Researcher: The target is barstar, the barnase inhibitor, from Comamonadaceae: MPITGPQYLIELHGVRDMDAFTSAFNTGLINAAGGHWGGNWDAFNDYLSWPAEDSYTLILDGWTSCNALGERDLAIFEGILASNPHVLVRLT

The starting design is an 88-residue minibinder: LSKKLSSKEVLKELIKQLKKIIKIREMFIKFLEEKEKGNIKKAKKILAEVRKEARDTNRELKRLKKYNPEFKELLEMLQELQREINRV

Predicted structure:
């Protein structure tokens, strides 16, 4: 049983720019939680706590083929996820 | 722990959470004032604190709402405030 509890699927196969990355997160997580992410990283951090669940798994499907984030944005994204331990990340 | 609260406990907790939301809005107004004055380092520090307090309160209200639907409107109020904060 490698995955238990609530899951949110983020489709990232071939996602190659920030607009597509933002759209994938809105579709897979943020819209359902009642938000809308326009690309601001502080807002992204806020929205990670908007889902009704106390904790959940975020499935980053197609992560290895996703090249949407430059080095700076990638570091910010990873740092935000690391600072939100209620969000369990799975790369597929 | 999320649990069903008595009517007295609900009222007490509603007042507590409302005070937190009011405090967060007051701090956000202070951020806007310091930004307008040009006190950018102070404004950034206040905004970071505003965002942290709002995130913590969001989690508390979610846990409360799970078994106590009376907290739904406060959670919606807080999330609208976070939407305002995220526009800066």
């Amino acid at each position: 049983m490698p995955i238990t509890g609530p899951q949110y699927l983020i489709e990232l196969h071939g996602v190659r720019d920030m607009d597509a990355f933002t759209s994938a997160f809105n579709t897979g997580l943020i819209n359902a939680a009642g938000g809308h992410w326009g690309g601001n990283w502080d807002a992204f951090n806020d929205y990670l706590s908007w889902p009704a669940e106390d904790s959940y798994t975020l499935i980053l499907d197609g992560w290895t083929s996703c090249n949407a984030l430059g080095e700076r944005d990638l570091a910010i994204f990873e740092g935000i996820l690391a600072s939100n331990p209620h969000v369990l990340v799975r790369l597929t | 722990l999320s649990k069903k609260l008595s009517s007295k406990e609900v009222l007490k907790e509603l007042i507590k959470q409302l005070k937190k939301i009011i405090k967060i809005r007051e701090m956000f107004i202070k951020f806007l004032e310091e930004k307008e004055k040009g006190n950018i380092k102070k404004a950034k520090k206040i905004l970071a604190e505003v965002r942290k307090e709002a995130r913590d309160t969001n989690r508390e209200l979610k846990r409360l709402k799970k078994y106590n639907p009376e907290f739904k409107e406060l959670l919606e109020m807080l999330q609208e405030l976070q939407r305002e904060i995220n526009r800066v």

How does it sit?

Modeller: Every structure and verdict on binding here comes from a computed prediction of the interface, not a measurement. Two binder helices face the target. On helix 2, R51 and R55 form salt bridges with target D46, while K62 hydrogen-bonds to the target backbone at S49, P51 and E53. On helix 3, Q79, Q82 and R83 gather around target W50, and N86 hydrogen-bonds to target D46.

Researcher: What does the binder mutation Q79H do?

Modeller: Predicted affinity increases, and Q79H is carried forward. Both side chains rest against target W50. The flat histidine ring may fit the tryptophan better, though the contacts alone don't show why.

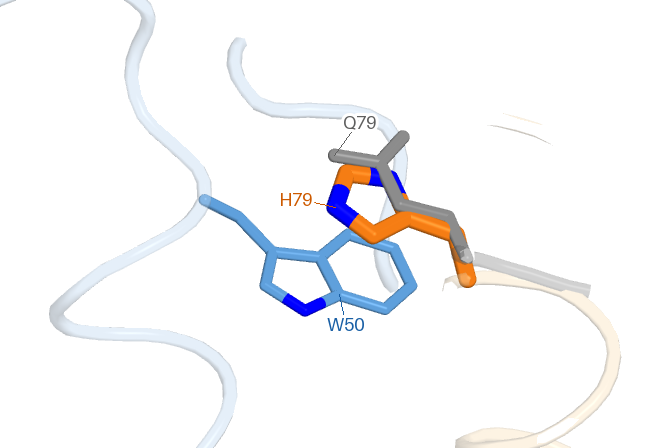
Q79H beside target W50, with the old side chain gray, the new one orange and target residues blue. Throughout, dashed lines are the polar contacts of just the one model drawn; the text goes by what most predictions agree on, which may be fewer bonds.

Researcher: And Q82F, a turn along helix 3?

Modeller: That candidate is expected to be a weaker binder, so Q82 stays. Phenylalanine touches target D46 and W50 but cannot make glutamine's hydrogen bond to W50. Elsewhere, the binder loses R51's salt bridge, now with target D42, and N86's hydrogen bond to target D46.

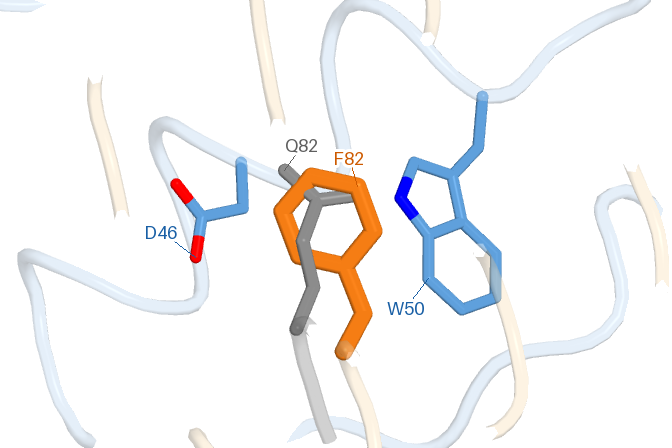
Q82F with target D46 and W50.

Researcher: What about R51Y on helix 2?

Modeller: Predicted affinity decreases, and the mutation is set aside. Tyrosine still lies against target D42 but, being neutral, gives up the salt bridge. Binder N86 also switches its hydrogen bond from target D46 to Y47. Either change could contribute.

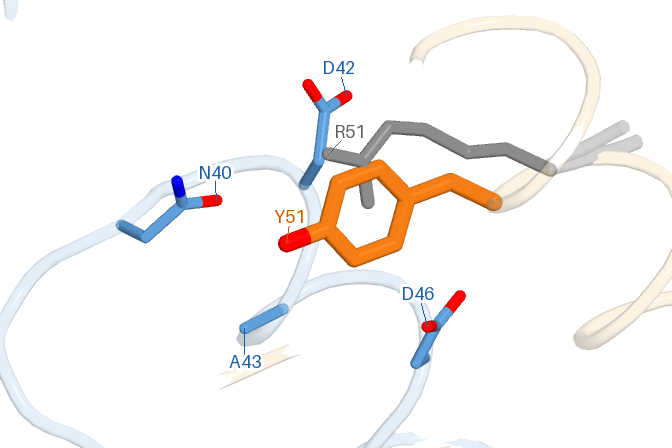
R51Y with target N40, D42, A43 and D46.

Researcher: How does N86H fare, near the end of helix 3?

Modeller: It is expected to be a stronger binder, and joins Q79H in the best design so far. Histidine preserves asparagine's contact with target A43 and hydrogen bond to D46, adding packing against D46 and Y47 and a backbone hydrogen bond to N40. This broader fit apparently outweighs binder R55 losing its salt bridge and its contact with target N45.

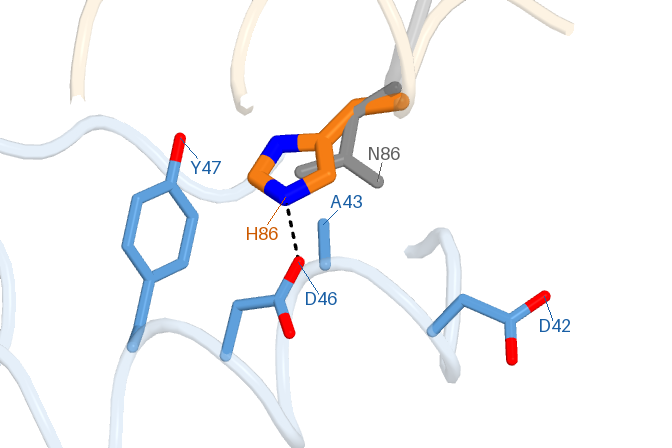
N86H with target D42, A43, D46 and Y47.

Researcher: What happens with Q82V?

Modeller: Predicted affinity decreases sharply, and the candidate has no reliable placement on the target. Valine is short and nonpolar, so losing glutamine's hydrogen bond to target W50 is a plausible cause. Q82 is retained.

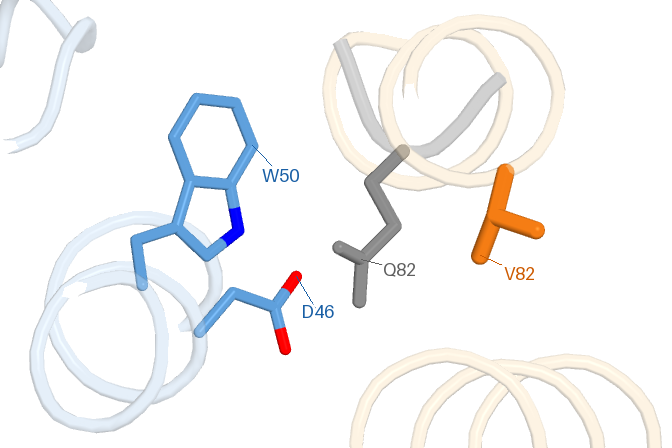
Q82V laid onto the earlier design's pose, with target D46 and W50.

Researcher: And R51Y again, now with H86 present?

Modeller: This time predicted affinity increases, so the best design so far carries Q79H, N86H and R51Y. Tyrosine again keeps contact with target D42 without the salt bridge. Here, however, binder R55 recovers its contact with target N45 and salt bridge with D46, and binder Q82 gains packing against target W50. Those gains may repay the loss. The same mutation can have opposite effects depending on the residues around it.

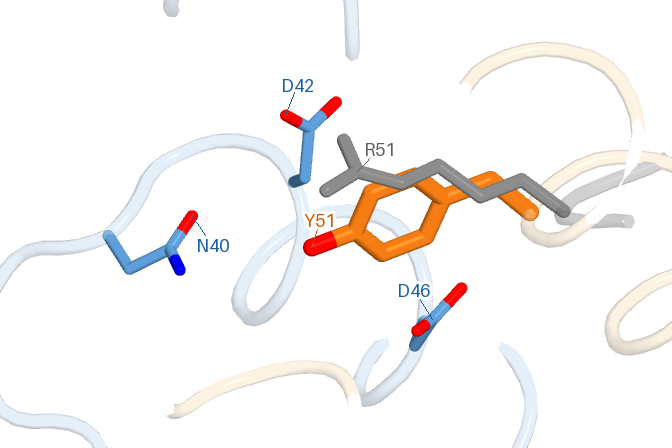
R51Y with target N40, D42 and D46.

Researcher: What does H79K give?

Modeller: A weaker binder is expected, so H79 stays. Lysine still reaches target W50, but a flexible, charged chain may suit it less than a ring does. On helix 2, N58 also loses a hydrogen bond to the backbone of target S49.

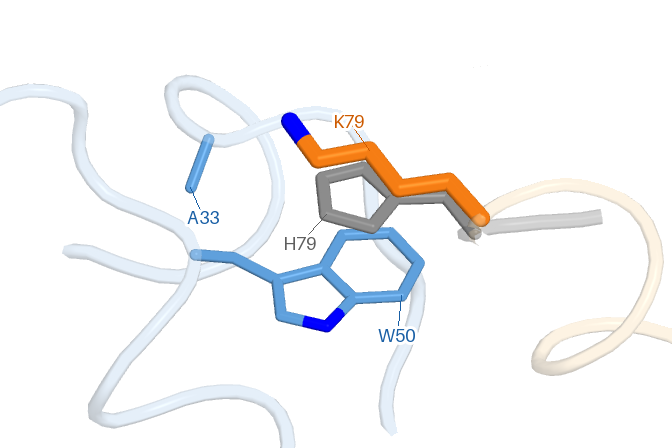
H79K with target A33 and W50.

Researcher: How about Y51V?

Modeller: Predicted affinity decreases greatly, and Y51 is kept. Tyrosine leans on target D42, whereas valine finds no lasting contact with the target, probably for lack of reach. A new contact between binder K62 and target S49 doesn't compensate.

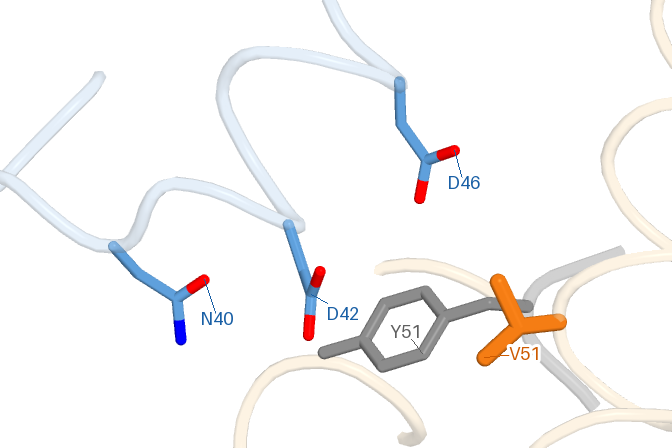
Y51V with target N40, D42 and D46.

Researcher: Back on helix 3, what about H79M?

Modeller: This candidate is expected to be a much weaker binder and is dropped. Histidine sits against target W50, but methionine yields no trustworthy arrangement of the complex. Hydrophobicity alone seems insufficient beside this tryptophan.

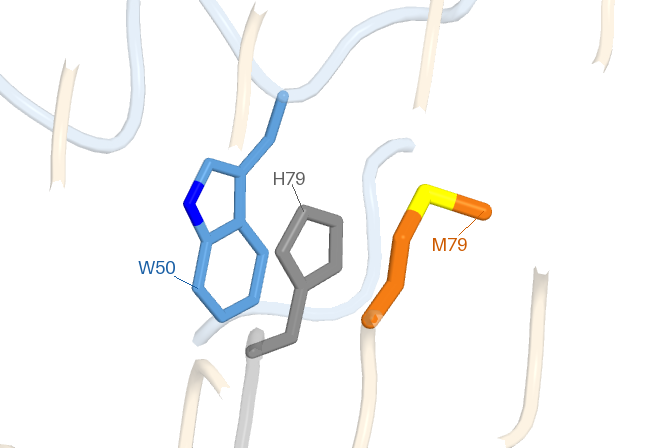
H79M laid onto the earlier design's pose, with target W50.

Researcher: What follows from H86F?

Modeller: A large decrease in predicted affinity, so H86 remains. In the best design so far, histidine hydrogen-bonds to target D46 and Y47 while packing against both. Phenylalanine offers a ring without the nitrogens, and the binder's position becomes uncertain. That suggests the polar bonds matter here.

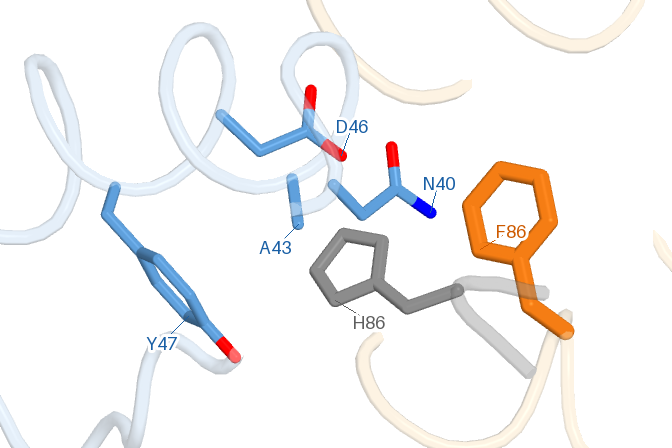
H86F laid onto the earlier design's pose, with target N40, A43, D46 and Y47.

Researcher: And H79N?

Modeller: Predicted affinity decreases steeply, with no dependable docking, and H79 stays. Asparagine can mimic some of histidine's hydrogen bonding, but it is smaller and not aromatic, so it probably offers target W50 too little surface.

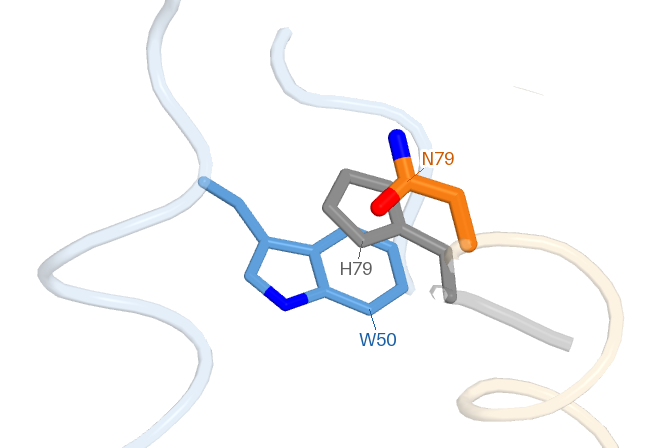
H79N with target W50.

Researcher: What does K62R do on helix 2?

Modeller: It is expected to make a far weaker binder, so K62 is retained. Lysine hydrogen-bonds to the target backbone at S49, P51 and E53 and touches A52. Arginine gives all that up for a bond to the backbone of D54, a target residue that binder K66 now also touches. Both are positive, so geometry is the likely difference: lysine's compact tip may fit among backbone carbonyls where arginine's broad, flat group cannot.

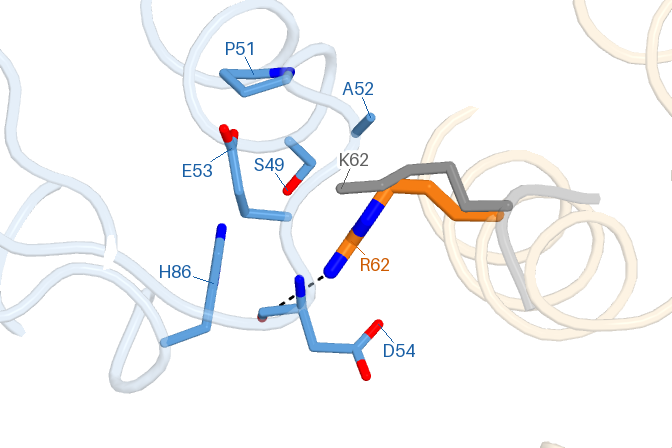
K62R with target S49, P51, A52, E53 and D54.

Researcher: How does Q82N compare?

Modeller: Predicted affinity decreases sharply, and the mutation is discarded. Glutamine both touches and hydrogen-bonds to target W50, while this candidate has no convincing bound arrangement. Asparagine carries the same amide on a chain one carbon shorter, which points to reach as a requirement.

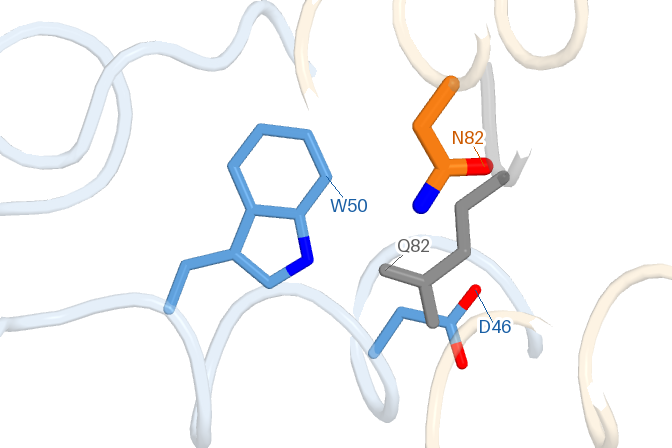
Q82N with target D46 and W50.

Researcher: And N58Q, on helix 2?

Modeller: That is expected to be a weaker binder, so N58 stays. Glutamine keeps the hydrogen bond to the backbone of target S49 and adds packing against S49 and W50. The contacts don't explain the decrease.

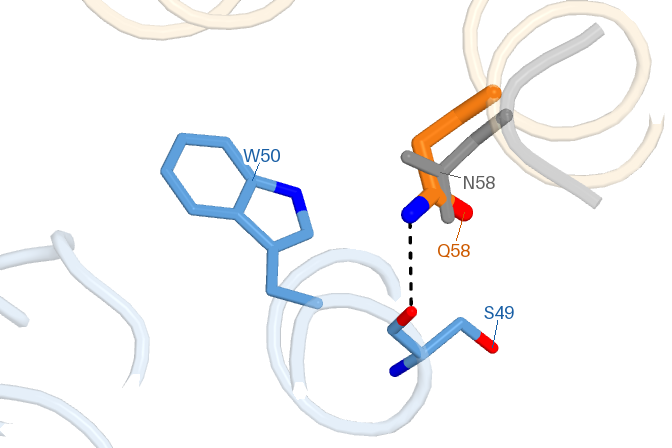
N58Q with target S49 and W50.

Researcher: What does Q82F do now that Y51 and H86 are present?

Modeller: Predicted affinity decreases greatly, and Q82 is kept. Glutamine's hydrogen bond to target W50 is again impossible, and this time the binder cannot be placed with confidence. An aromatic ring appears to be no substitute in either setting.

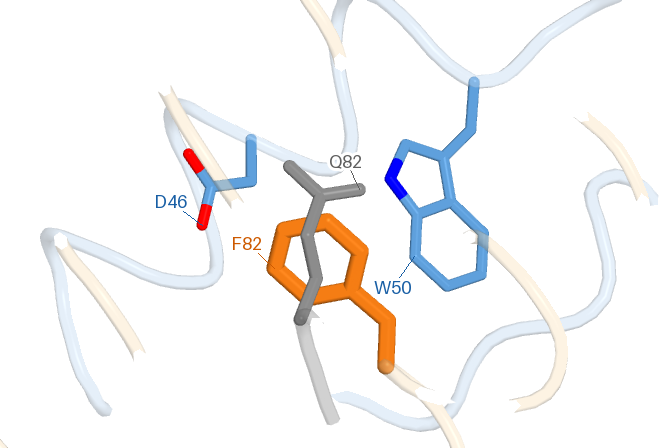
Q82F with target D46 and W50.

Researcher: What about Y51G?

Modeller: The candidate is expected to be a weaker binder, so Y51 remains. Glycine has no side chain to meet target D42, although binder H86 picks up a contact there. The binder also loses R55's packing with target N45, Q82's with W50, and H86's hydrogen bond to Y47. Tyrosine may therefore help seat the wider interface. Why glycine costs less than valine isn't clear from the contacts.

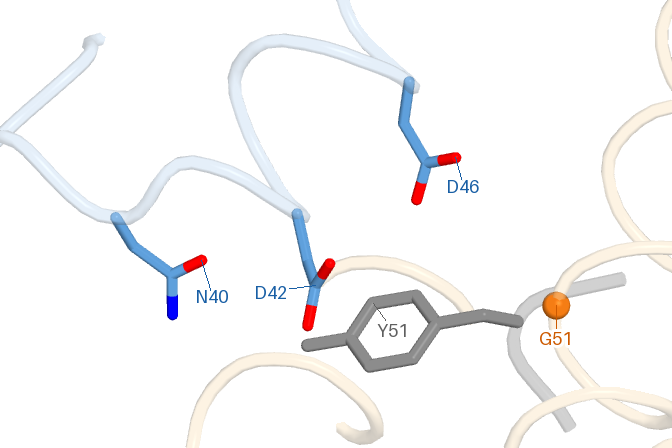
Y51G with target N40, D42 and D46.

Researcher: And Q82T?

Modeller: A much weaker binder is expected, and Q82 stays. Threonine still touches target W50, but the hydrogen bond is gone. Its hydroxyl probably sits too close to the binder's backbone to replace glutamine's amide.

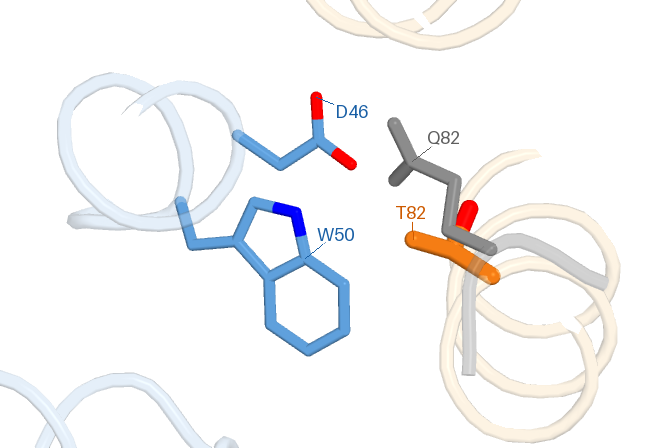
Q82T with target D46 and W50.

Researcher: Which design is best overall?

Modeller: The one combining R51Y, Q79H and N86H. It is expected to be a much stronger binder than the starting design, and its interface is predicted with confidence. Its sequence is: LSKKLSSKEVLKELIKQLKKIIKIREMFIKFLEEKEKGNIKKAKKILAEVYKEARDTNRELKRLKKYNPEFKELLEMLHELQREIHRV

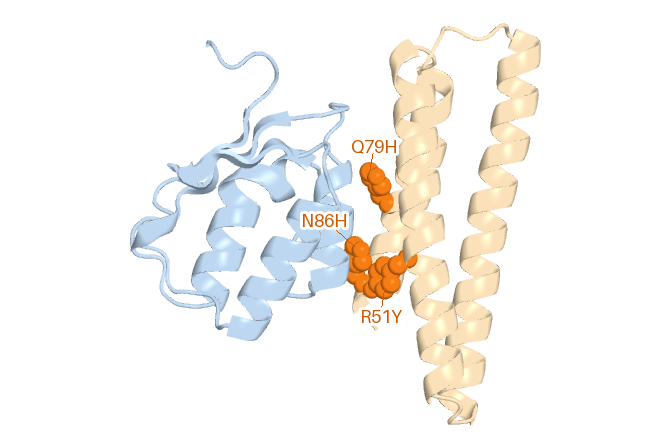
The whole final complex, with the target pale blue, the binder pale orange and the side chains that differ from the start as orange spheres.

Researcher: So what does this target want from a binder?

Modeller: On helix 3, the predictions favor side chains that combine packing with well-placed polar groups. Around target W50, that means histidine at binder position 79 and glutamine at 82, whose length and amide both seem necessary. Binder R83 also lies against W50 and bonds to the backbone of target G34. Histidine is favored at 86, where it can pack against and hydrogen-bond to target D46 and Y47.

On helix 2, they favor lysine at 62 for the target backbone at S49, P51 and E53, and asparagine at 58 for that of S49. Tyrosine at 51, against target D42, is preferred to arginine only once binder H86 is present. Binder R55 and K66 form salt bridges with target D46 and D54 respectively, though, like R83, they are not tested by mutation.

The predictions disfavor shorter or nonpolar side chains at 82, lysine, methionine or asparagine at 79, phenylalanine at 86, and small residues at 51. They also disfavor arginine at 62 and glutamine at 58, which suggests that matching a charge or functional group is not enough here without the length and shape to position it.